Student: The target is a polysaccharide pyruvyl transferase domain-containing protein from Alphaproteobacteria.

Target sequence: MTRYVFQHLSATTNIGDRVTTPSRWLDFGTDTVVQNFGADAPPCDVAILGGGQVYAQALAAVLHHTSAARHRVTWAVGMRANNPGSYRHEVFAGRLSLMGCRDVDVPRTVYVPCASCLCPRFDRLPAPQHEVVIYAHGGKSDGIAWPPGIPVLSNLRGTFMEKLAFIASGAIVVTNSYHGTYWAMLMGRRVLALPFSAKFGGFARMPATADPADWQGELARAHALPGYLEECRSANRAFHERVMNLP

Starting minibinder: MSKEDLEIIEAFLDWLESKFKNFGKSREELRKELENVPEEDLFKQMVEIFERVAKLNGKSPKDFY

Computed backbone of the complex, before any changes:
Amino acid sequence: MTRYVFQHLSATTNIGDRVTTPSRWLDFGTDTVVQNFGADAPPCDVAILGGGQVYAQALAAVLHHTSAARHRVTWAVGMRANNPGSYRHEVFAGRLSLMGCRDVDVPRTVYVPCASCLCPRFDRLPAPQHEVVIYAHGGKSDGIAWPPGIPVLSNLRGTFMEKLAFIASGAIVVTNSYHGTYWAMLMGRRVLALPFSAKFGGFARMPATADPADWQGELARAHALPGYLEECRSANRAFHERVMNLP
Amino acid sequence: MSKEDLEIIEAFLDWLESKFKNFGKSREELRKELENVPEEDLFKQMVEIFERVAKLNGKSPKDFY
Repeated sequence: MTRYVFQHLSATTNIGDRVTTPSRWLDFGTDTVVQNFGADAPPCDVAILGGGQVYAQALAAVLHHTSAARHRVTWAVGMRANNPGSYRHEVFAGRLSLMGCRDVDVPRTVYVPCASCLCPRFDRLPAPQHEVVIYAHGGKSDGIAWPPGIPVLSNLRGTFMEKLAFIASGAIVVTNSYHGTYWAMLMGRRVLALPFSAKFGGFARMPATADPADWQGELARAHALPGYLEECRSANRAFHERVMNLP
Repeated sequence: MSKEDLEIIEAFLDWLESKFKNFGKSREELRKELENVPEEDLFKQMVEIFERVAKLNGKSPKDFY
């Protein structure tokens, strides 16, 4: 019998979205099913929507497709938007056993950042090979001219390990990717984020930020966040314990 | 239907209006579709409306997950 069903956006070229599921990083035993978002779930004890920016229909879809689950939870979902008034996540709180959110200060939620922080590669990083690298959001970089001579990698396609290796190769990481920002902070690199939406405002500890149109003069403001990896890992282990203890 | 469910309906319709121009029906008609289903079918109906509206606008539902 299935105990845990996990749903996340896995049918995508966006590498950040593909690695959000806690099932990849934490032990839930062997009675588990991992599905792309929108599949019908078998009867189970807990259904978990993991990772990524959440829209109202995403929560409705989890609740619809997991109606046979005893508990329905979210894990590390993003709930901030460019138009905060259009995101009404708190109205779903009575229909979920736990609302795990990657953003701080969201009402009726428990803070848990993306489970990808549990990847063991963050413990074994090489020294940087470049002063600056750019990790670019493939869908949000239109109209941005990246300087020649600085290595650039898209968040689309490839593997998670390839993305981590690229980000780790920079002493300074400039990025307009949410997960690029997150992973660079976990690595203890100096980070300059180029936000394109309110979702960047939800980090528990904020990186330096700059305007995408005028960021090169701001490189000196890039900074690291000591201890951030263990803070994120501790939050994930604590949330895992809460989920495993649901009655 | 509970007050919480009515608030969920309005939040869903707000989101739908923020993403699409053509709903095939008015907001009030969509609200009635959601209010008129049994409580256990509310989220099923939301998904059905979303998928119908996405198709009317030439979009794949997966573009919004």

Tutor: Every structure and outcome here is computed, and none comes from a binding measurement.

Student: The first variant changes the binder's W to D at position 15 and V to I at position 53. What happens?

Tutor: W15, in the first helix, lies against the target's Y55 and Q57, while V53 makes no lasting contact. Predicted affinity increases greatly, making this the running best. D15 meets target Y55 and A56, and binder K19 reaches Q57. A smaller, polar residue may fit better here, though neither substitution is tested alone.

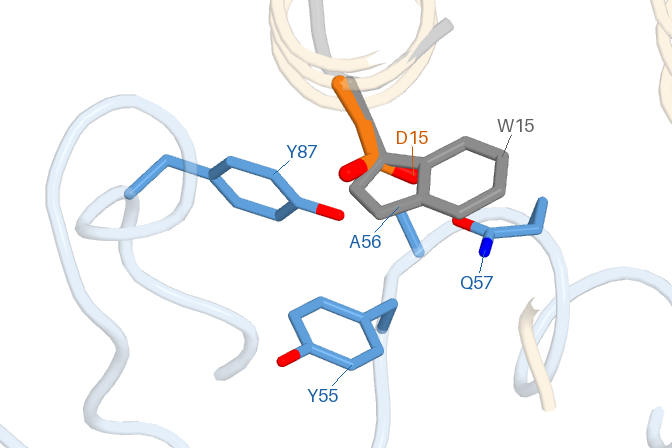
W to D at position 15 beside target Y55, A56 and Q57, with the old side chain gray, the new orange and target residues blue. These views use one predicted model apiece and draw its polar contacts as dashes; the text goes by what most predictions agree on, which may be fewer bonds.

Student: What about I to Q at position 8 with F to E at position 43?

Tutor: I8 rests on target V91 and F92; F43, in the third helix, sits among target A60, L63, H64, F92 and R95. The predicted effect is strongly negative. No reliable binding arrangement emerges, perhaps because polar groups suit this largely hydrophobic patch poorly.

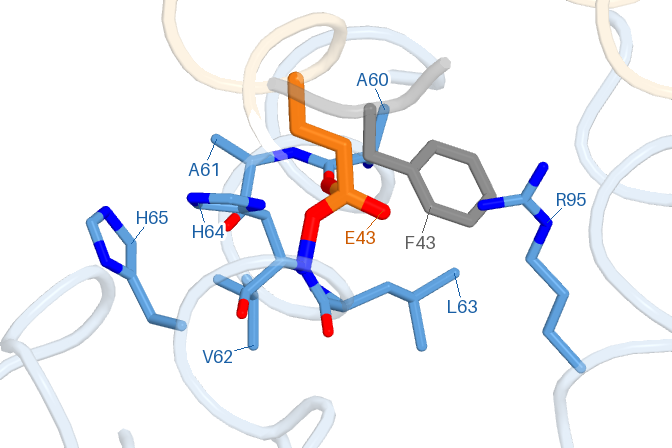
F to E at position 43 near target A60, L63, H64 and R95.

Student: And L to P at position 42 with Y to F at position 65?

Tutor: L42 grazes target R95, and the terminal Y65 contacts target A58 and A61. Predicted affinity decreases sharply, and the binder's placement becomes uncertain. Proline may disturb the helix, but the lost hydroxyl could also matter.

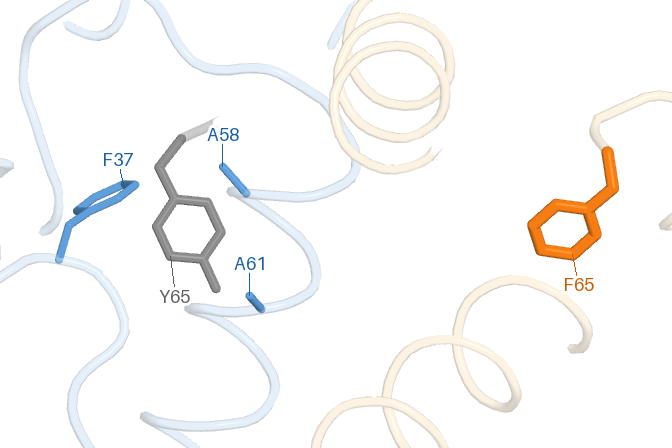
Y to F at position 65, overlaid on the earlier pose, near target F37, A58 and A61.

Student: How does V to L at position 47 fare?

Tutor: V47 sits against target A61 and H64. With leucine, predicted affinity decreases. It keeps A61 but trades H64 for H65, suggesting that the longer side chain fits less well.

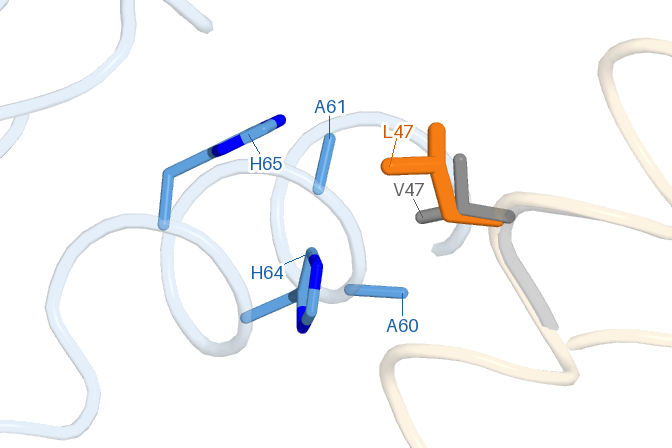
V to L at position 47 near target A61, H64 and H65.

Student: Next comes L to F at position 42 with F to L at position 43.

Tutor: L42 only brushes the target, whereas F43 fills the patch around target L63 and F92. The predicted effect is very negative, with no dependable pose. Moving the ring may spoil the fit, but this pair cannot assign blame.

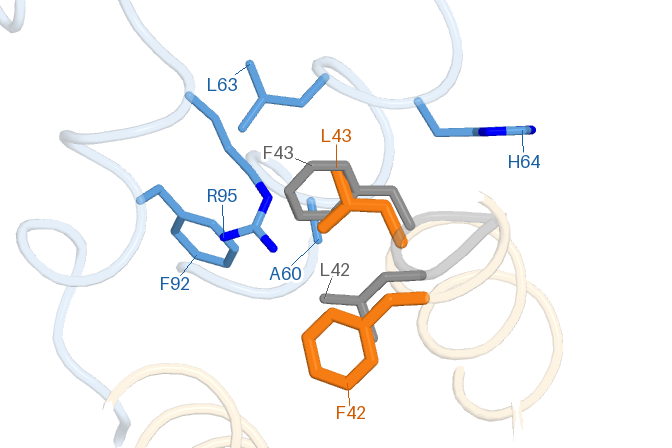
L to F at position 42 and F to L at position 43, near target L63, F92 and R95.

Student: What does A to N at position 11 do?

Tutor: A11 lightly touches target A56 and V91. Predicted affinity decreases. N11 reaches target R88 and V91, but binder K19 loses Y55 and Q57. A polar amide may sit awkwardly here and shift the helix.

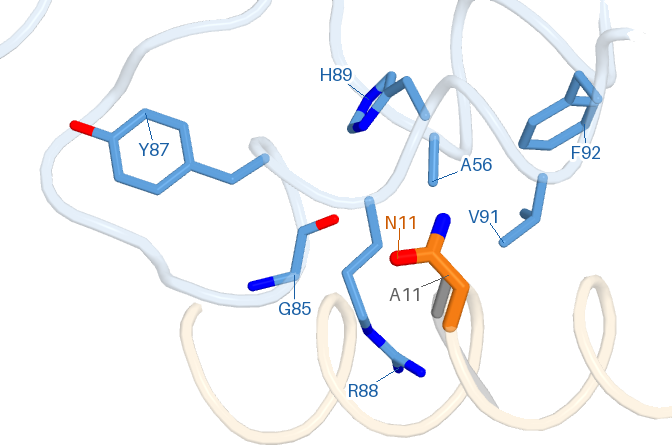
A to N at position 11 near target A56, R88 and V91.

Student: Suppose we take D to H at position 15 and L to G at position 42?

Tutor: D15 contacts target Y55 and A56, and L42 skims R95. Together, their predicted effect is negative. H15 adds a hydrogen bond to target Q57, but binder K19 loses Q57 and V47 loses H64. Glycine might also loosen the helix.

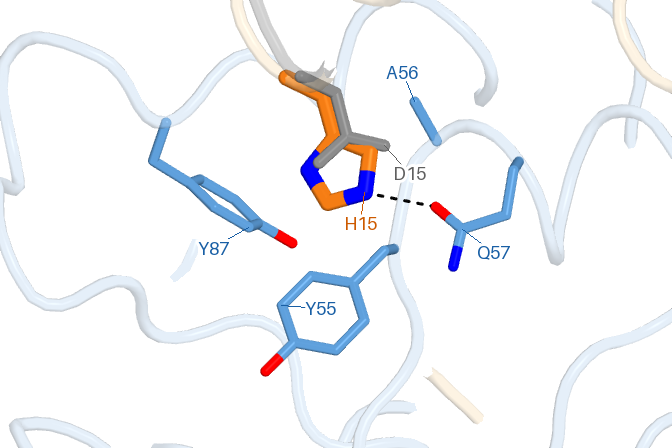
D to H at position 15 near target Y55, A56 and Q57.

Student: And F to M at position 50?

Tutor: F50, in the third helix, leans on target Q57. Predicted affinity is essentially unchanged. Methionine keeps that contact, so a ring seems dispensable. The running best retains phenylalanine.

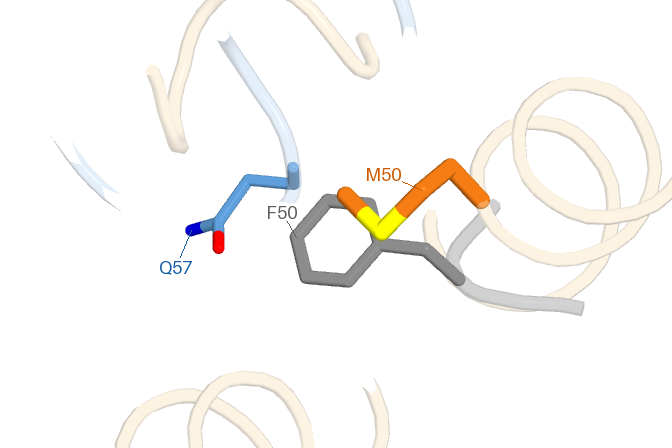
F to M at position 50 beside target Q57.

Student: What follows from K to V at position 19 with E to V at position 39?

Tutor: K19 lies along target Y55 and Q57, and E39 forms a salt bridge with target R95. Predicted affinity decreases. V19 reaches only Y55, and V39 has no stable contact. Either the shorter reach or the lost charge could be responsible.

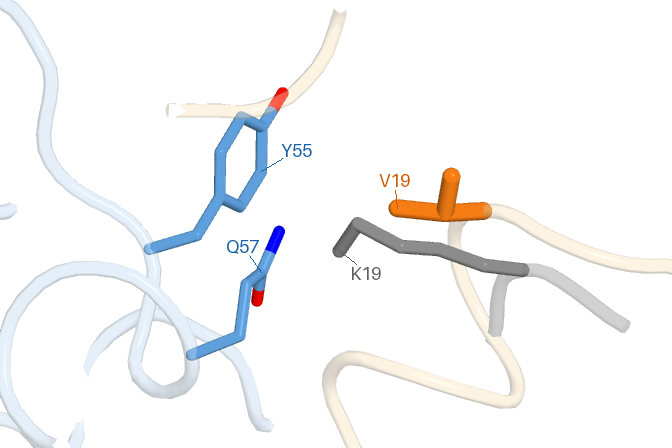
K to V at position 19 near target Y55 and Q57.

Student: How about F to A at position 43?

Tutor: The ring spans target A60, L63, H64, F92 and R95. Here the predicted effect is strongly negative. Alanine retains only L63 and H64. Lost packing may contribute in this design, though contacts need not be the whole explanation.

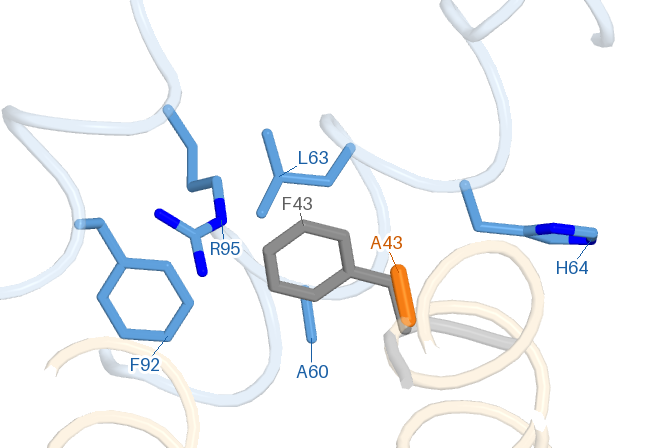
F to A at position 43 among target A60, L63, H64, F92 and R95.

Student: Then A to K at position 11 with E to V at position 39?

Tutor: A11 just reaches target A56 and V91, while E39 pairs with R95. Predicted affinity decreases steeply, and the complex has no trustworthy arrangement. Lysine might crowd the site or repel target R88, but its effect is not isolated.

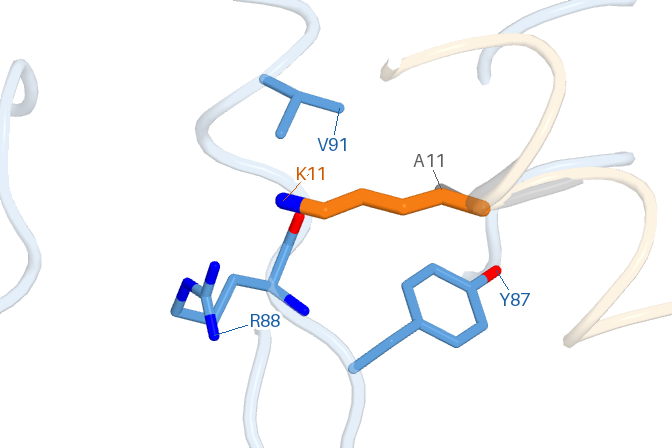
A to K at position 11, overlaid on the earlier pose, near target Y87, R88 and V91.

Student: What about F to L at position 43 alone?

Tutor: Again this replaces the ring lying between target A60 and F92. There is a large decrease in predicted affinity. Leucine keeps A60, L63, H64 and R95 but misses F92. Being hydrophobic is apparently not enough.

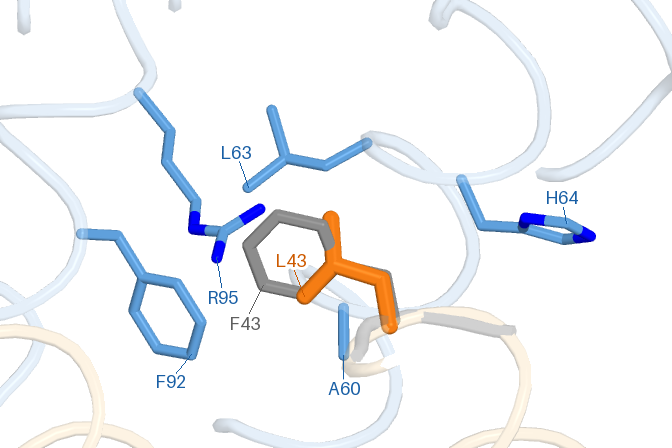
F to L at position 43 among target A60, L63, H64, F92 and R95.

Student: And F to H at position 50?

Tutor: F50's partner is target Q57. The predicted effect is positive, and H50 joins the running best. Histidine still contacts Q57, which gains a backbone hydrogen bond with binder D15 but loses one with F64, along with its K19 contact. A more polar ring may suit glutamine's amide.

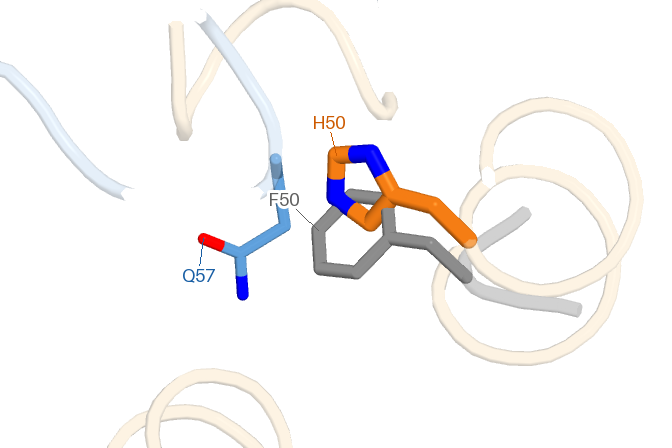
F to H at position 50 beside target Q57.

Student: What happens with A to V at position 11 and K to L at position 19?

Tutor: A11 now grazes target A56, R88 and V91; K19 rests on target Y55 and hydrogen bonds to it. Predicted affinity increases, so both substitutions carry forward. V11 nestles against target R88 and H89, and L19 stays on Y55. Binder F12 replaces D15 in the backbone hydrogen bond with Q57, and E39's salt bridge disappears. Better nonpolar packing plausibly helps, though the credit cannot be divided.

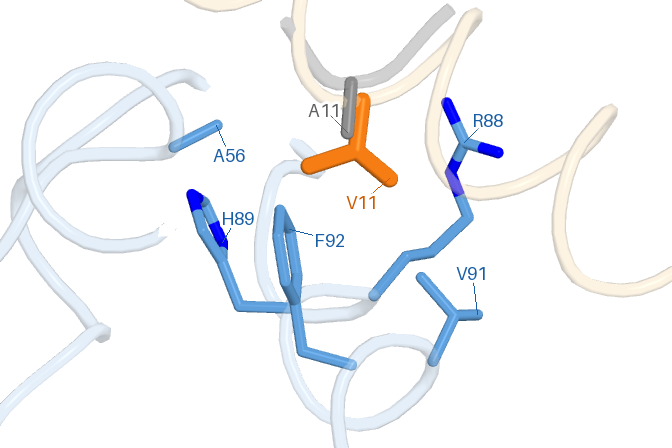
A to V at position 11 near target R88, H89 and V91.

Student: Next is I to L at position 8 with L to Y at position 16.

Tutor: I8 sits on target V91 and F92, and L16 hardly reaches target Q57. The predicted effect is heavily negative. L8 keeps the same partners and Y16 settles against Q57, so the contacts do not explain the loss.

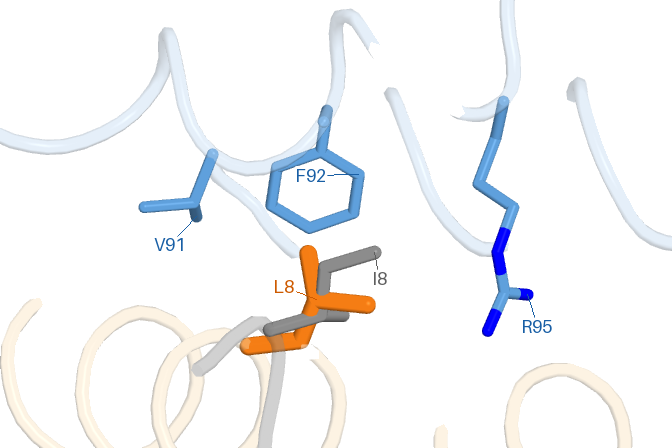
I to L at position 8 near target V91, F92 and R95.

Student: What about D to N at position 41 with F to P at position 43?

Tutor: D41 has no persistent target contact; F43 still covers the patch around target L63 and F92. Predicted affinity stays about level, and the running best stands. N41 also lacks a partner, P43 holds only L63 and H64, and binder E39 gains a backbone hydrogen bond with R95. Alanine had the same partners as proline in an earlier design, so contacts do not explain this tolerance.

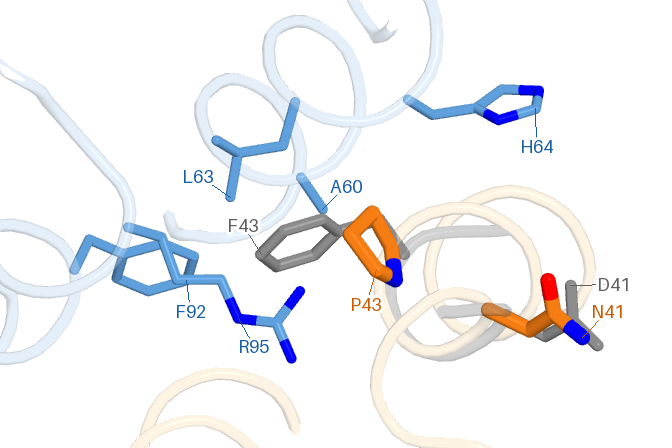
D to N at position 41 and F to P at position 43, near target L63, H64 and F92.

Student: And E to Q at position 33 with F to P at position 43?

Tutor: E33, in the second helix, has no regular target partner, and F43 occupies its usual patch. The predicted effect is roughly neutral, so neither substitution is kept. Q33 makes no lasting contact, P43 again meets L63 and H64, and binder V47 adds target A60. Proline's shape or the intervening substitutions may explain the tolerance.

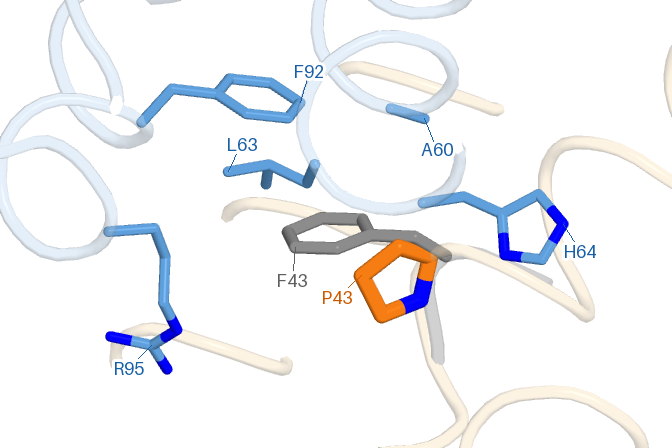
F to P at position 43 near target A60, L63, H64 and F92.

Student: Which design is best overall?

Tutor: The one with V11, D15, L19, H50 and I53. Its predicted affinity is far above the starting design's, and its interface is modelled with confidence.

Final sequence: MSKEDLEIIEVFLDDLESLFKNFGKSREELRKELENVPEEDLFKQMVEIHERIAKLNGKSPKDFY

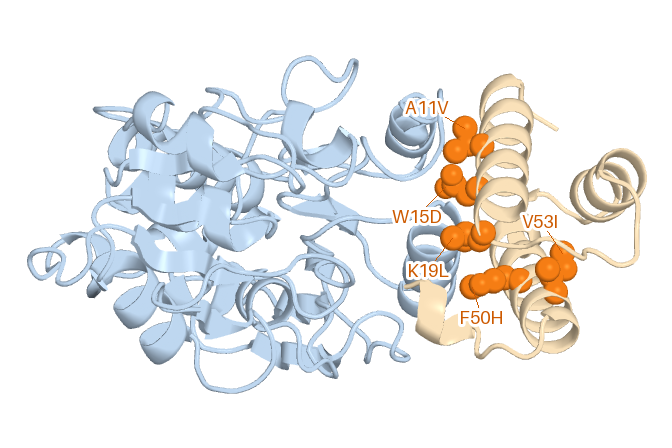
The final complex, with the target pale blue, the binder pale orange and side chains differing from the start as orange spheres.

Student: So what does this target want from a binder?

Tutor: The predictions favor nonpolar packing bordered by polar contacts. Binder I8 covers target V91 and F92, V47 fits A61 and H64, and F43 spans the patch between them. Proline is tolerated at 43 in the final background, but offers no gain.

Around target Y55, A56 and Q57, they favor a polar ring at binder position 50, supported by F12 and Y65. Small, acidic D15 hydrogen bonds to target A56 and H89, with L19 on Y55 and compact V11 against R88 and H89, though these three were only introduced in pairs. Binder E4 and D5 form salt bridges with target R108 and R95.

The predictions argue against alanine or leucine at 43, leucine at 47 and asparagine at 11. Changing position 8 or 42, or removing the charge at 39, also calls for caution, although that evidence comes only from combined substitutions.